Side chain replacements in a minibinder against LPS-binding protein

The target was LPS-binding protein from horseshoe crabs (Limulidae).

Target sequence: MGIFKVWFTIILVHLVHVTGEDNCTCVTDRSLEGKLMKHPSTPAVYQILDGCRRLVPNPPTYNNIYKNWECIQSNILEKLLCKCDSLSNGAELIKGSGDTVYLLSNGVKRPIADPETFNGFCFDWNKIKTYSDIVINSLSTGPIIIIK

Starting minibinder: GPGFSRAELERIIREAQEALRESARAKSPEERERRNREIARRAAREFKRLLREMRREQGATDADLDRALDRIMRPVRATFPPEFQHLLVRALLH

Co-folded model of the target and the binder:
Amino acid sequence: MGIFKVWFTIILVHLVHVTGEDNCTCVTDRSLEGKLMKHPSTPAVYQILDGCRRLVPNPPTYNNIYKNWECIQSNILEKLLCKCDSLSNGAELIKGSGDTVYLLSNGVKRPIADPETFNGFCFDWNKIKTYSDIVINSLSTGPIIIIK
Amino acid sequence: GPGFSRAELERIIREAQEALRESARAKSPEERERRNREIARRAAREFKRLLREMRREQGATDADLDRALDRIMRPVRATFPPEFQHLLVRALLH
């Protein structure tokens, strides 16, 4: 009785500590908005968007929207940032007849505020796909993408 | 293997804690925020120095530095409020 109670108590206390530590505060940082980061020892690439790191799900998605692979900063510290929803597979840069370019991802089009933001995200001007205004206007609008 | 002394890590944490306690006495929220940013920058410089010395003087691999970062961040998360952790991580990244 006593030995088993102590053993179960020790295990439960240990499990509670592990669970409590899983509630460690992650950090958001909007001053990093637009940066592309990866941990040097893993292949995963993250876009900093809304101050958190969002997985770019695969190389085809990366190649669909970004200028080149030199934009990625290797940094062991990227894991300290909060992880938000990934970019969707097949995310793309889109526009209609107007000047506004949008990032289409996760079911919404997010307007890109200005050329400084576009360039700061390392998006590629040559990869913007043009659609009819009927198509563009049918898409739900998400929050503006802006550096600063 | 490559590393840094536990005593040095503990000193950096304690100095930041003490500075934050003193900063809480600032006469305005604006002055307190400025002091807290500087405290975070100082602590980040010390942590970066530890990691840099591991790389340059001890031949630390990326895996070694990743483990060292975990050793640094564990007491940081346990000791400091989230607002200061934010300032510290930002200072580390810049």

Every structure here was computed, and every statement about binding is a prediction from a modelled interface, not a measurement.

Trial 1 made two replacements in the starting design, D70E and V89A. The binder's Asp70, in helix 3, had formed a salt bridge with target Lys79, and its Val89, in helix 4, had rested against target Val27 and Leu80. The predicted outcome for binding was a decline, and the pair was dropped. The variant had no reliable bound model. Alanine may have left a hydrophobic gap, or the longer glutamate may have fitted the salt bridge poorly, but the effects could not be separated.

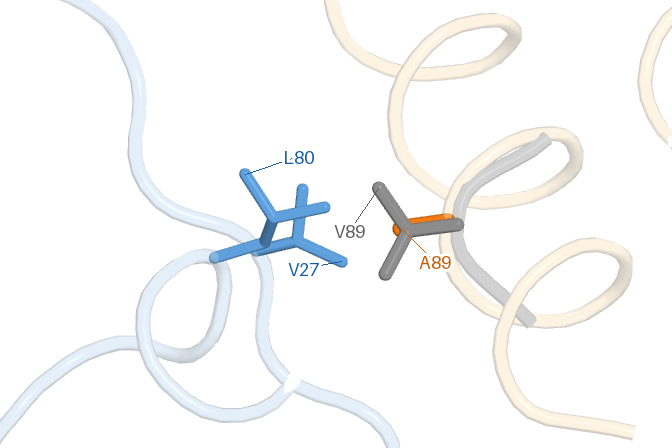
V89A near target Val27 and Leu80, with the variant laid onto the earlier pose, the old side chain gray, the new one orange and target residues blue. Here and below, any dashes link polar atoms that lie close in one sampled model; the text follows the consensus of the predictions, so the two can differ.

Trial 2 combined L65V in helix 3 with R90E in helix 4. Leu65 had only grazed target Ile76, while Arg90 had lain against target Asp29 in a salt bridge and hydrogen bonded to Ser31. As a result of the replacements, predicted affinity roughly held, and neither was kept. Val65 packed against Ile76, but Glu90 put a negative charge beside Asp29. Elsewhere, binder Asp62 gained contacts with target His39 and Ser41, while binder Asp66 lost its salt bridge to Lys79 and binder Leu69 left Ile76. Gains and losses may have cancelled.

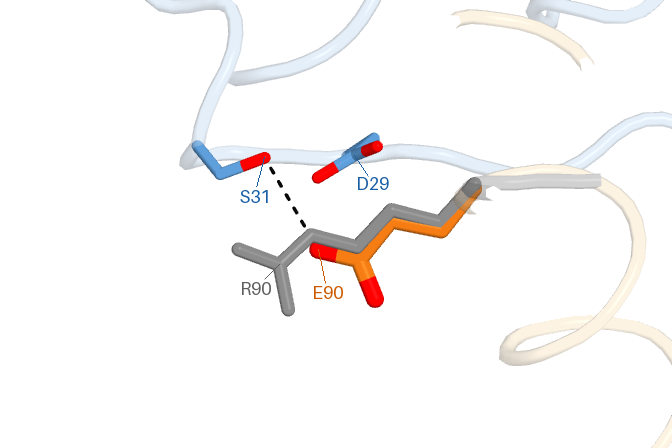
R90E beside target Asp29 and Ser31, with the old binder laid onto the new pose.

Trial 3 paired D66Q with L93I. Asp66, in helix 3, had touched and hydrogen bonded to target His39 and formed a salt bridge with Lys79. Leu93, in helix 4, had sat against target Leu32 and Leu77. What the pair produced was weaker predicted binding, so it was discarded. The variant could not be placed with confidence. Losing the charge at 66 or branching closer to the backbone at 93 could each have been responsible.

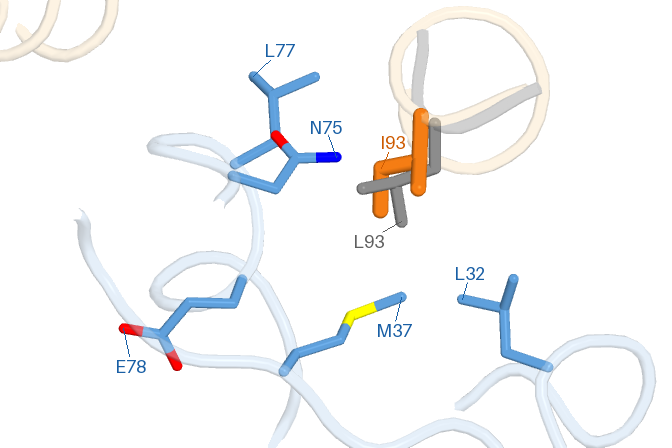
L93I among target Leu32, Met37 and Leu77, with the variant laid onto the earlier pose.

Trial 4 made R90N alone, removing the arginine that had engaged target Asp29 and Ser31. Following this replacement, the binder was predicted to bind about as strongly as before, and the starting design stayed. Asn90 scarcely reached Asp29, but new hydrogen bonds ran from binder His86 to the backbone of target Cys26 and from binder His94 to Asp29. The salt bridge seemed dispensable, perhaps because these neighbours compensated.

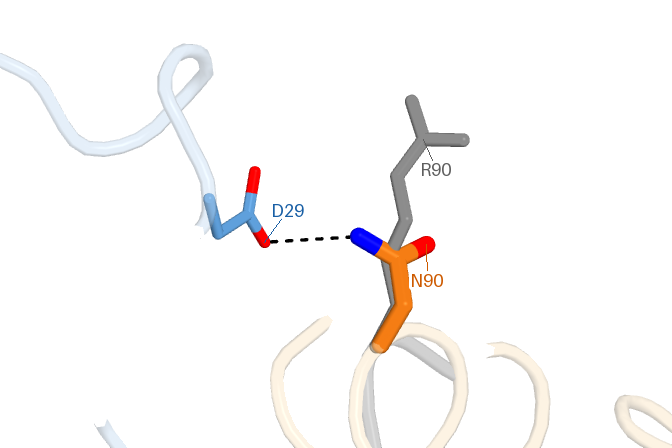
R90N beside target Asp29, with the old binder laid onto the new pose.

Trial 5 was L65M, at the leucine that had brushed target Ile76. With it in place, the best design so far was about matched in predicted binding, so the leucine stayed. The flexible methionine packed against Ile76, and the same His86 and His94 hydrogen bonds appeared, while binder Arg90 stopped packing against target Asp29. As with valine, closer contact with Ile76 brought no evident net benefit.

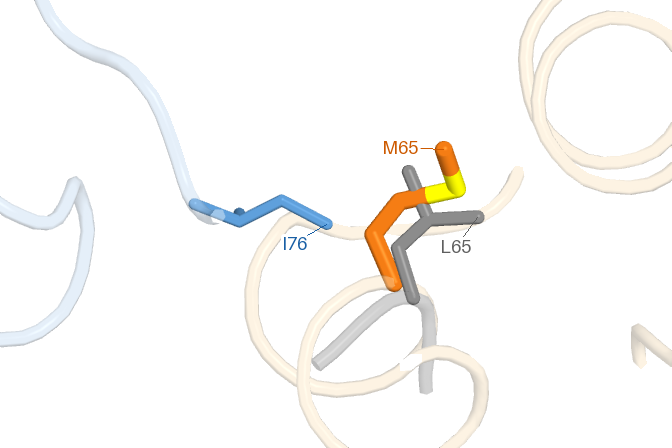
L65M next to target Ile76.

Trial 6 made H86N in helix 4. His86 had lain against target Val27 and Asp29 and hydrogen bonded to the backbone of Thr28. In the presence of asparagine, modelled binding appeared essentially unaffected, and the replacement was not kept. Asn86 retained only the Val27 contact, but binder Arg90 took over the bond to Thr28, which may have covered the loss.

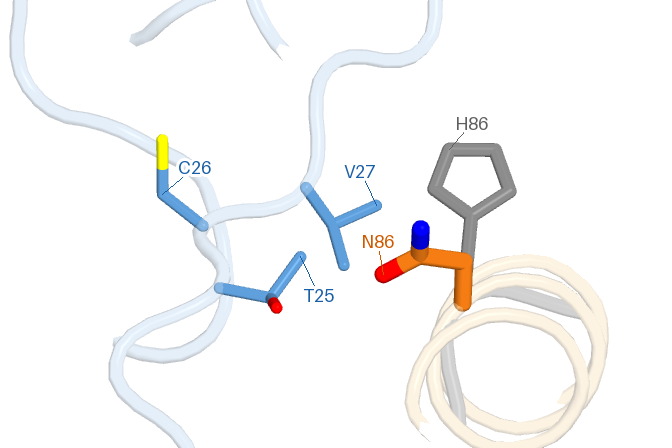
H86N near target Thr25, Cys26 and Val27, with the old binder laid onto the new pose.

Trial 7 made L92A, shortening a helix 4 leucine that had packed against target Leu77. The predicted outcome was no real change in binding, and Leu92 remained. Alanine hardly reached Leu77. That contact was probably secondary, since the binder's Leu69 and Leu93 also covered the same target residue.

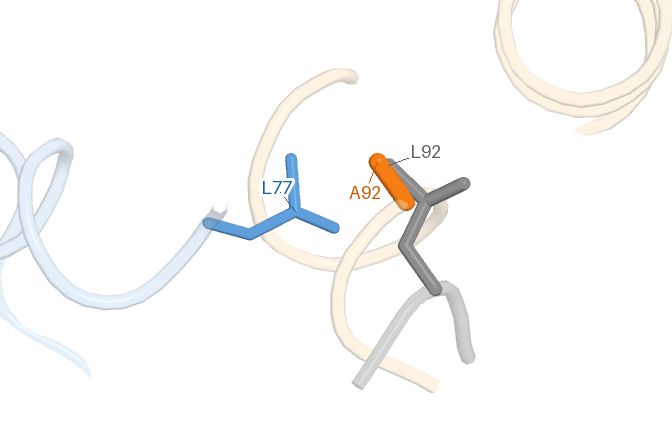
L92A next to target Leu77.

Trial 8 combined D66H and R74N, both in helix 3. Asp66 had engaged target His39 and Lys79, whereas Arg74 had made no consistent contact. As a result of the pair, computed affinity decreased, and both were dropped. No dependable pose emerged. The likelier culprit was D66H, since a bulky, mostly neutral histidine cannot replace a carboxylate in a salt bridge, although asparagine could also have destabilized the helix.

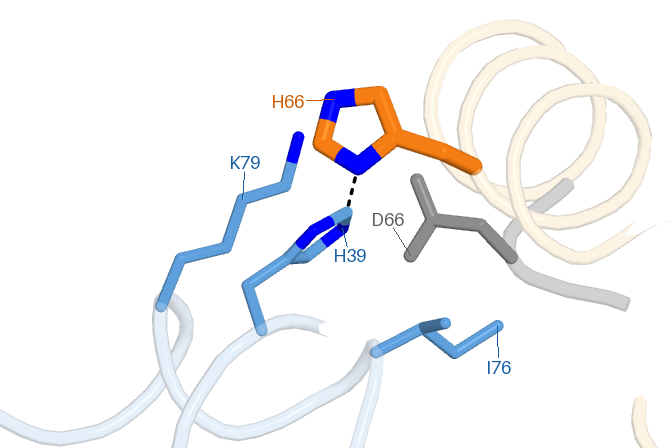
D66H near target His39, Ile76 and Lys79.

Trial 9 paired R14A with H86R. Arg14, in helix 1, had no lasting contact with the target, while His86 had met target Val27, Asp29 and the Thr28 backbone. What these replacements produced was tighter predicted binding, and the variant became the best design so far. Ala14 made no steady contact either, and Arg86 packed only against Val27. Binder Arg90 traded its Asp29 salt bridge for a hydrogen bond to the Thr28 backbone, and binder His94 bonded to Asp29. These contacts did not clearly explain the gain, and neither replacement could be credited alone.

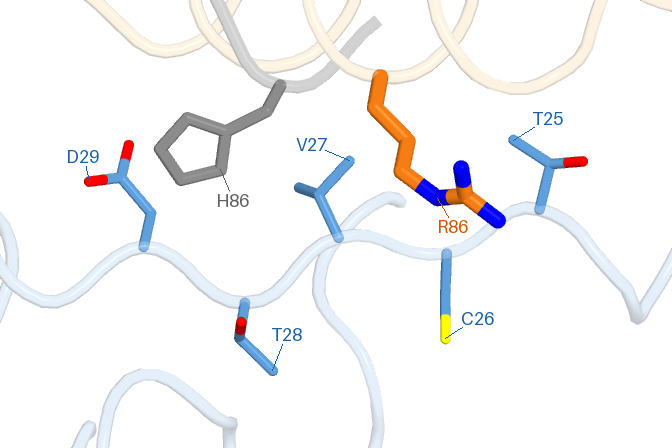
H86R alongside the target stretch from Thr25 to Asp29.

Trial 10 added V89M and H94A to that design. Val89 had touched target Val27 and Leu80. His94, the binder's last residue, had hydrogen bonded to target Asp29 and Ser31 and leaned on Leu32. Following the replacements, the binder was predicted to bind far more strongly, and both were carried forward. Met89 kept the valine's contacts and extended to target Thr25 and Cys26, Ala94 let go of the target, and binder Arg77 gained a hydrogen bond to the Thr25 backbone. The longer hydrophobic side chain plausibly filled space against this target loop, though V89M was never tested alone.

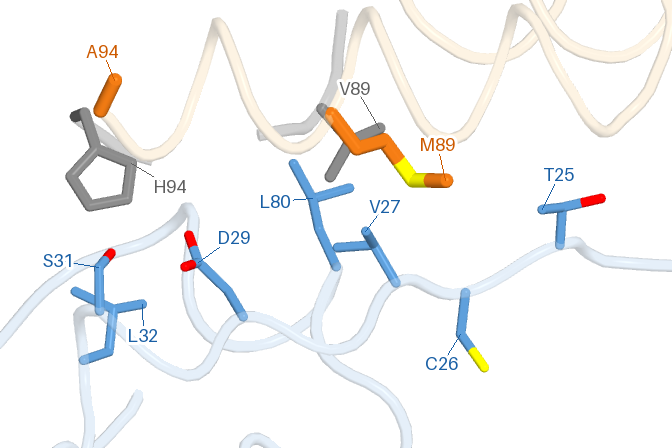
V89M and H94A with target Thr25, Cys26, Val27, Asp29, Ser31, Leu32 and Leu80.

Trial 11 was D62Y, at a helix 3 aspartate that had rested on target Pro40. With this replacement made, the best design so far remained the better predicted binder, so Asp62 stayed. Tyr62 also rested on Pro40 and found no other partner. The contacts did not explain the decline, though the ring apparently offered nothing in return for the lost charge.

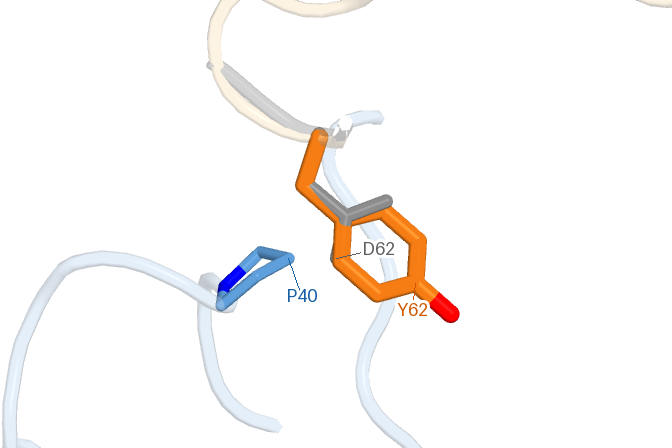
D62Y next to target Pro40.

Trial 12 combined D62F and L93W. Asp62 had touched target Pro40, and Leu93 by then sat among target Leu32, Leu77 and Leu81. In the presence of both aromatics, modelled binding appeared greatly diminished, and they were rejected. There was no trustworthy pose to inspect. Tryptophan may have been too large for the leucine cluster, but an aromatic at 62 had already been unfavorable alone, so the blame could have been shared.

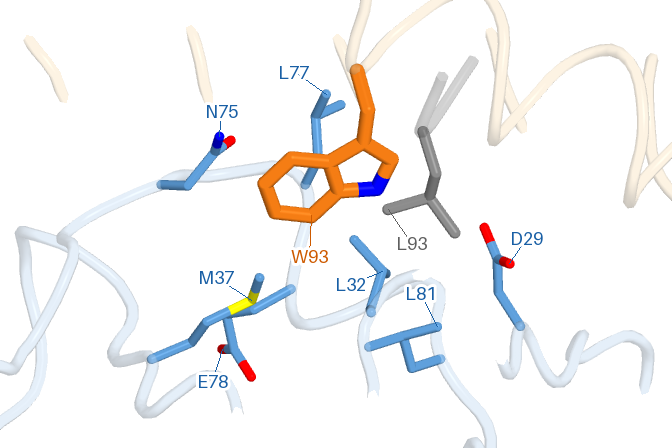
L93W among target residues including Leu32, Met37, Leu77 and Leu81.

Trial 13 made L93F alone, at the same leucine facing target Leu32, Leu77 and Leu81. The predicted outcome for binding was an improvement, and this became the best design so far. Phe93 kept those contacts and also reached target Met37, while binder Leu92 again packed against Leu77. A flat phenyl ring probably filled this hydrophobic pocket more completely than leucine, without the bulk of tryptophan.

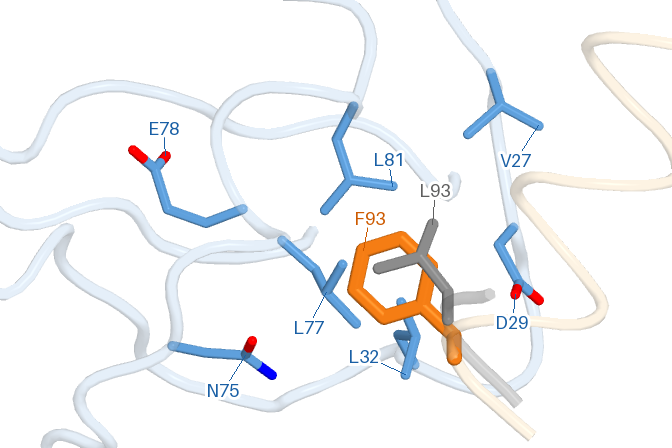
L93F among target residues including Val27, Leu32, Leu77 and Leu81.

Trial 14 made D66E, lengthening the aspartate that had hydrogen bonded to target His39 and paired with Lys79. As a result, predicted affinity decreased sharply, and Asp66 was retained. The variant could not be positioned reliably. Because glutamate keeps the charge and adds only a methylene, the site probably needed a carboxylate at just the reach of aspartate. That would also fit the declines in the pairs containing glutamine or histidine here.

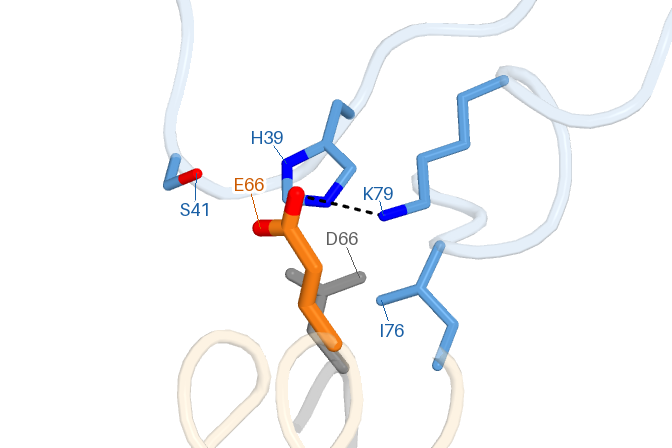
D66E near target His39, Ser41, Ile76 and Lys79.

Trial 15 paired R77P with F93M. The binder's Arg77, in helix 3, had hydrogen bonded to the backbone of target Thr25, and Phe93 had nestled among target Leu32, Met37, Leu77 and Leu81. What the pair produced was much weaker predicted binding, and it was set aside. No convincing bound structure resulted. Proline cannot donate that hydrogen bond and tends to disrupt helices, while methionine lacks the broad, rigid face of a ring. Either or both could have mattered.

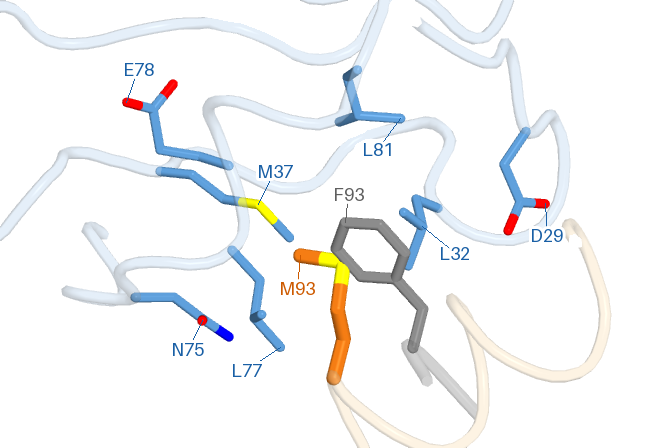
F93M among target residues including Leu32, Met37, Leu77 and Leu81.

Trial 16 was R90Y. At this stage Arg90 lay against target Val27 and Asp29 and hydrogen bonded to the Thr28 backbone. Following the replacement, the binder was expected to bind far more weakly, so the arginine stayed. The pose shifted, and Tyr90 only skimmed those residues. Glutamate and asparagine had been tolerated here in the starting design, so perhaps the stiff ring fitted the loop badly, or the arginine had become more important once it supplied the Thr28 bond in place of His86.

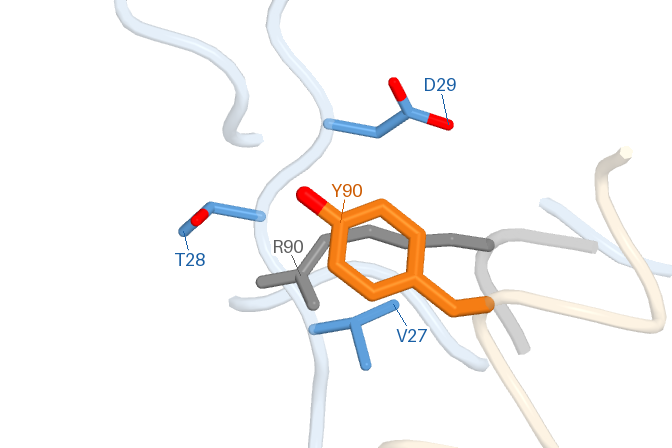
R90Y beside target Val27, Thr28 and Asp29.

The best design overall came from trial 13 and carried R14A, H86R, V89M, L93F and H94A. It had a confidently modelled interface and was predicted to bind far better than the start.

Final sequence: GPGFSRAELERIIAEAQEALRESARAKSPEERERRNREIARRAAREFKRLLREMRREQGATDADLDRALDRIMRPVRATFPPEFQRLLMRALFA

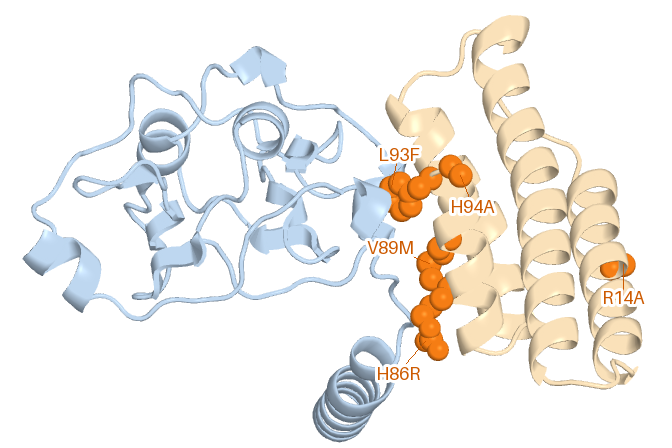
The whole final complex, with the target pale blue, the binder pale orange and the side chains that differ from the start as orange spheres.

The predictions favored a binder that covered the target's hydrophobic patch with well-sized side chains. On helix 4, that meant phenylalanine at 93 against target Leu32, Met37, Leu77 and Leu81, and methionine at 89, introduced together with Ala94, spanning target Thr25, Cys26, Val27 and Leu80. On helix 3, Leu69 and Met73 covered target Ile76, Leu77 and Leu80, though neither was varied. Binder positions 65 and 92 were more forgiving.

Around that patch, the predictions favored aspartate at binder position 66, facing target His39 and Lys79, with Asp70 also pairing with Lys79 and Asp62 beside target Pro40. The favored design used arginines along the target loop, with Arg77 and Arg90 bonding to the backbone at Thr25 and Thr28 and Arg86 lying against Thr25 and Val27. The clearest things to avoid were glutamate at 66 and tyrosine at 62 or 90, each of which lowered predicted binding on its own. Alanine at 89, proline at 77, and isoleucine, tryptophan or methionine at 93 were also suspect, but were seen only alongside another replacement.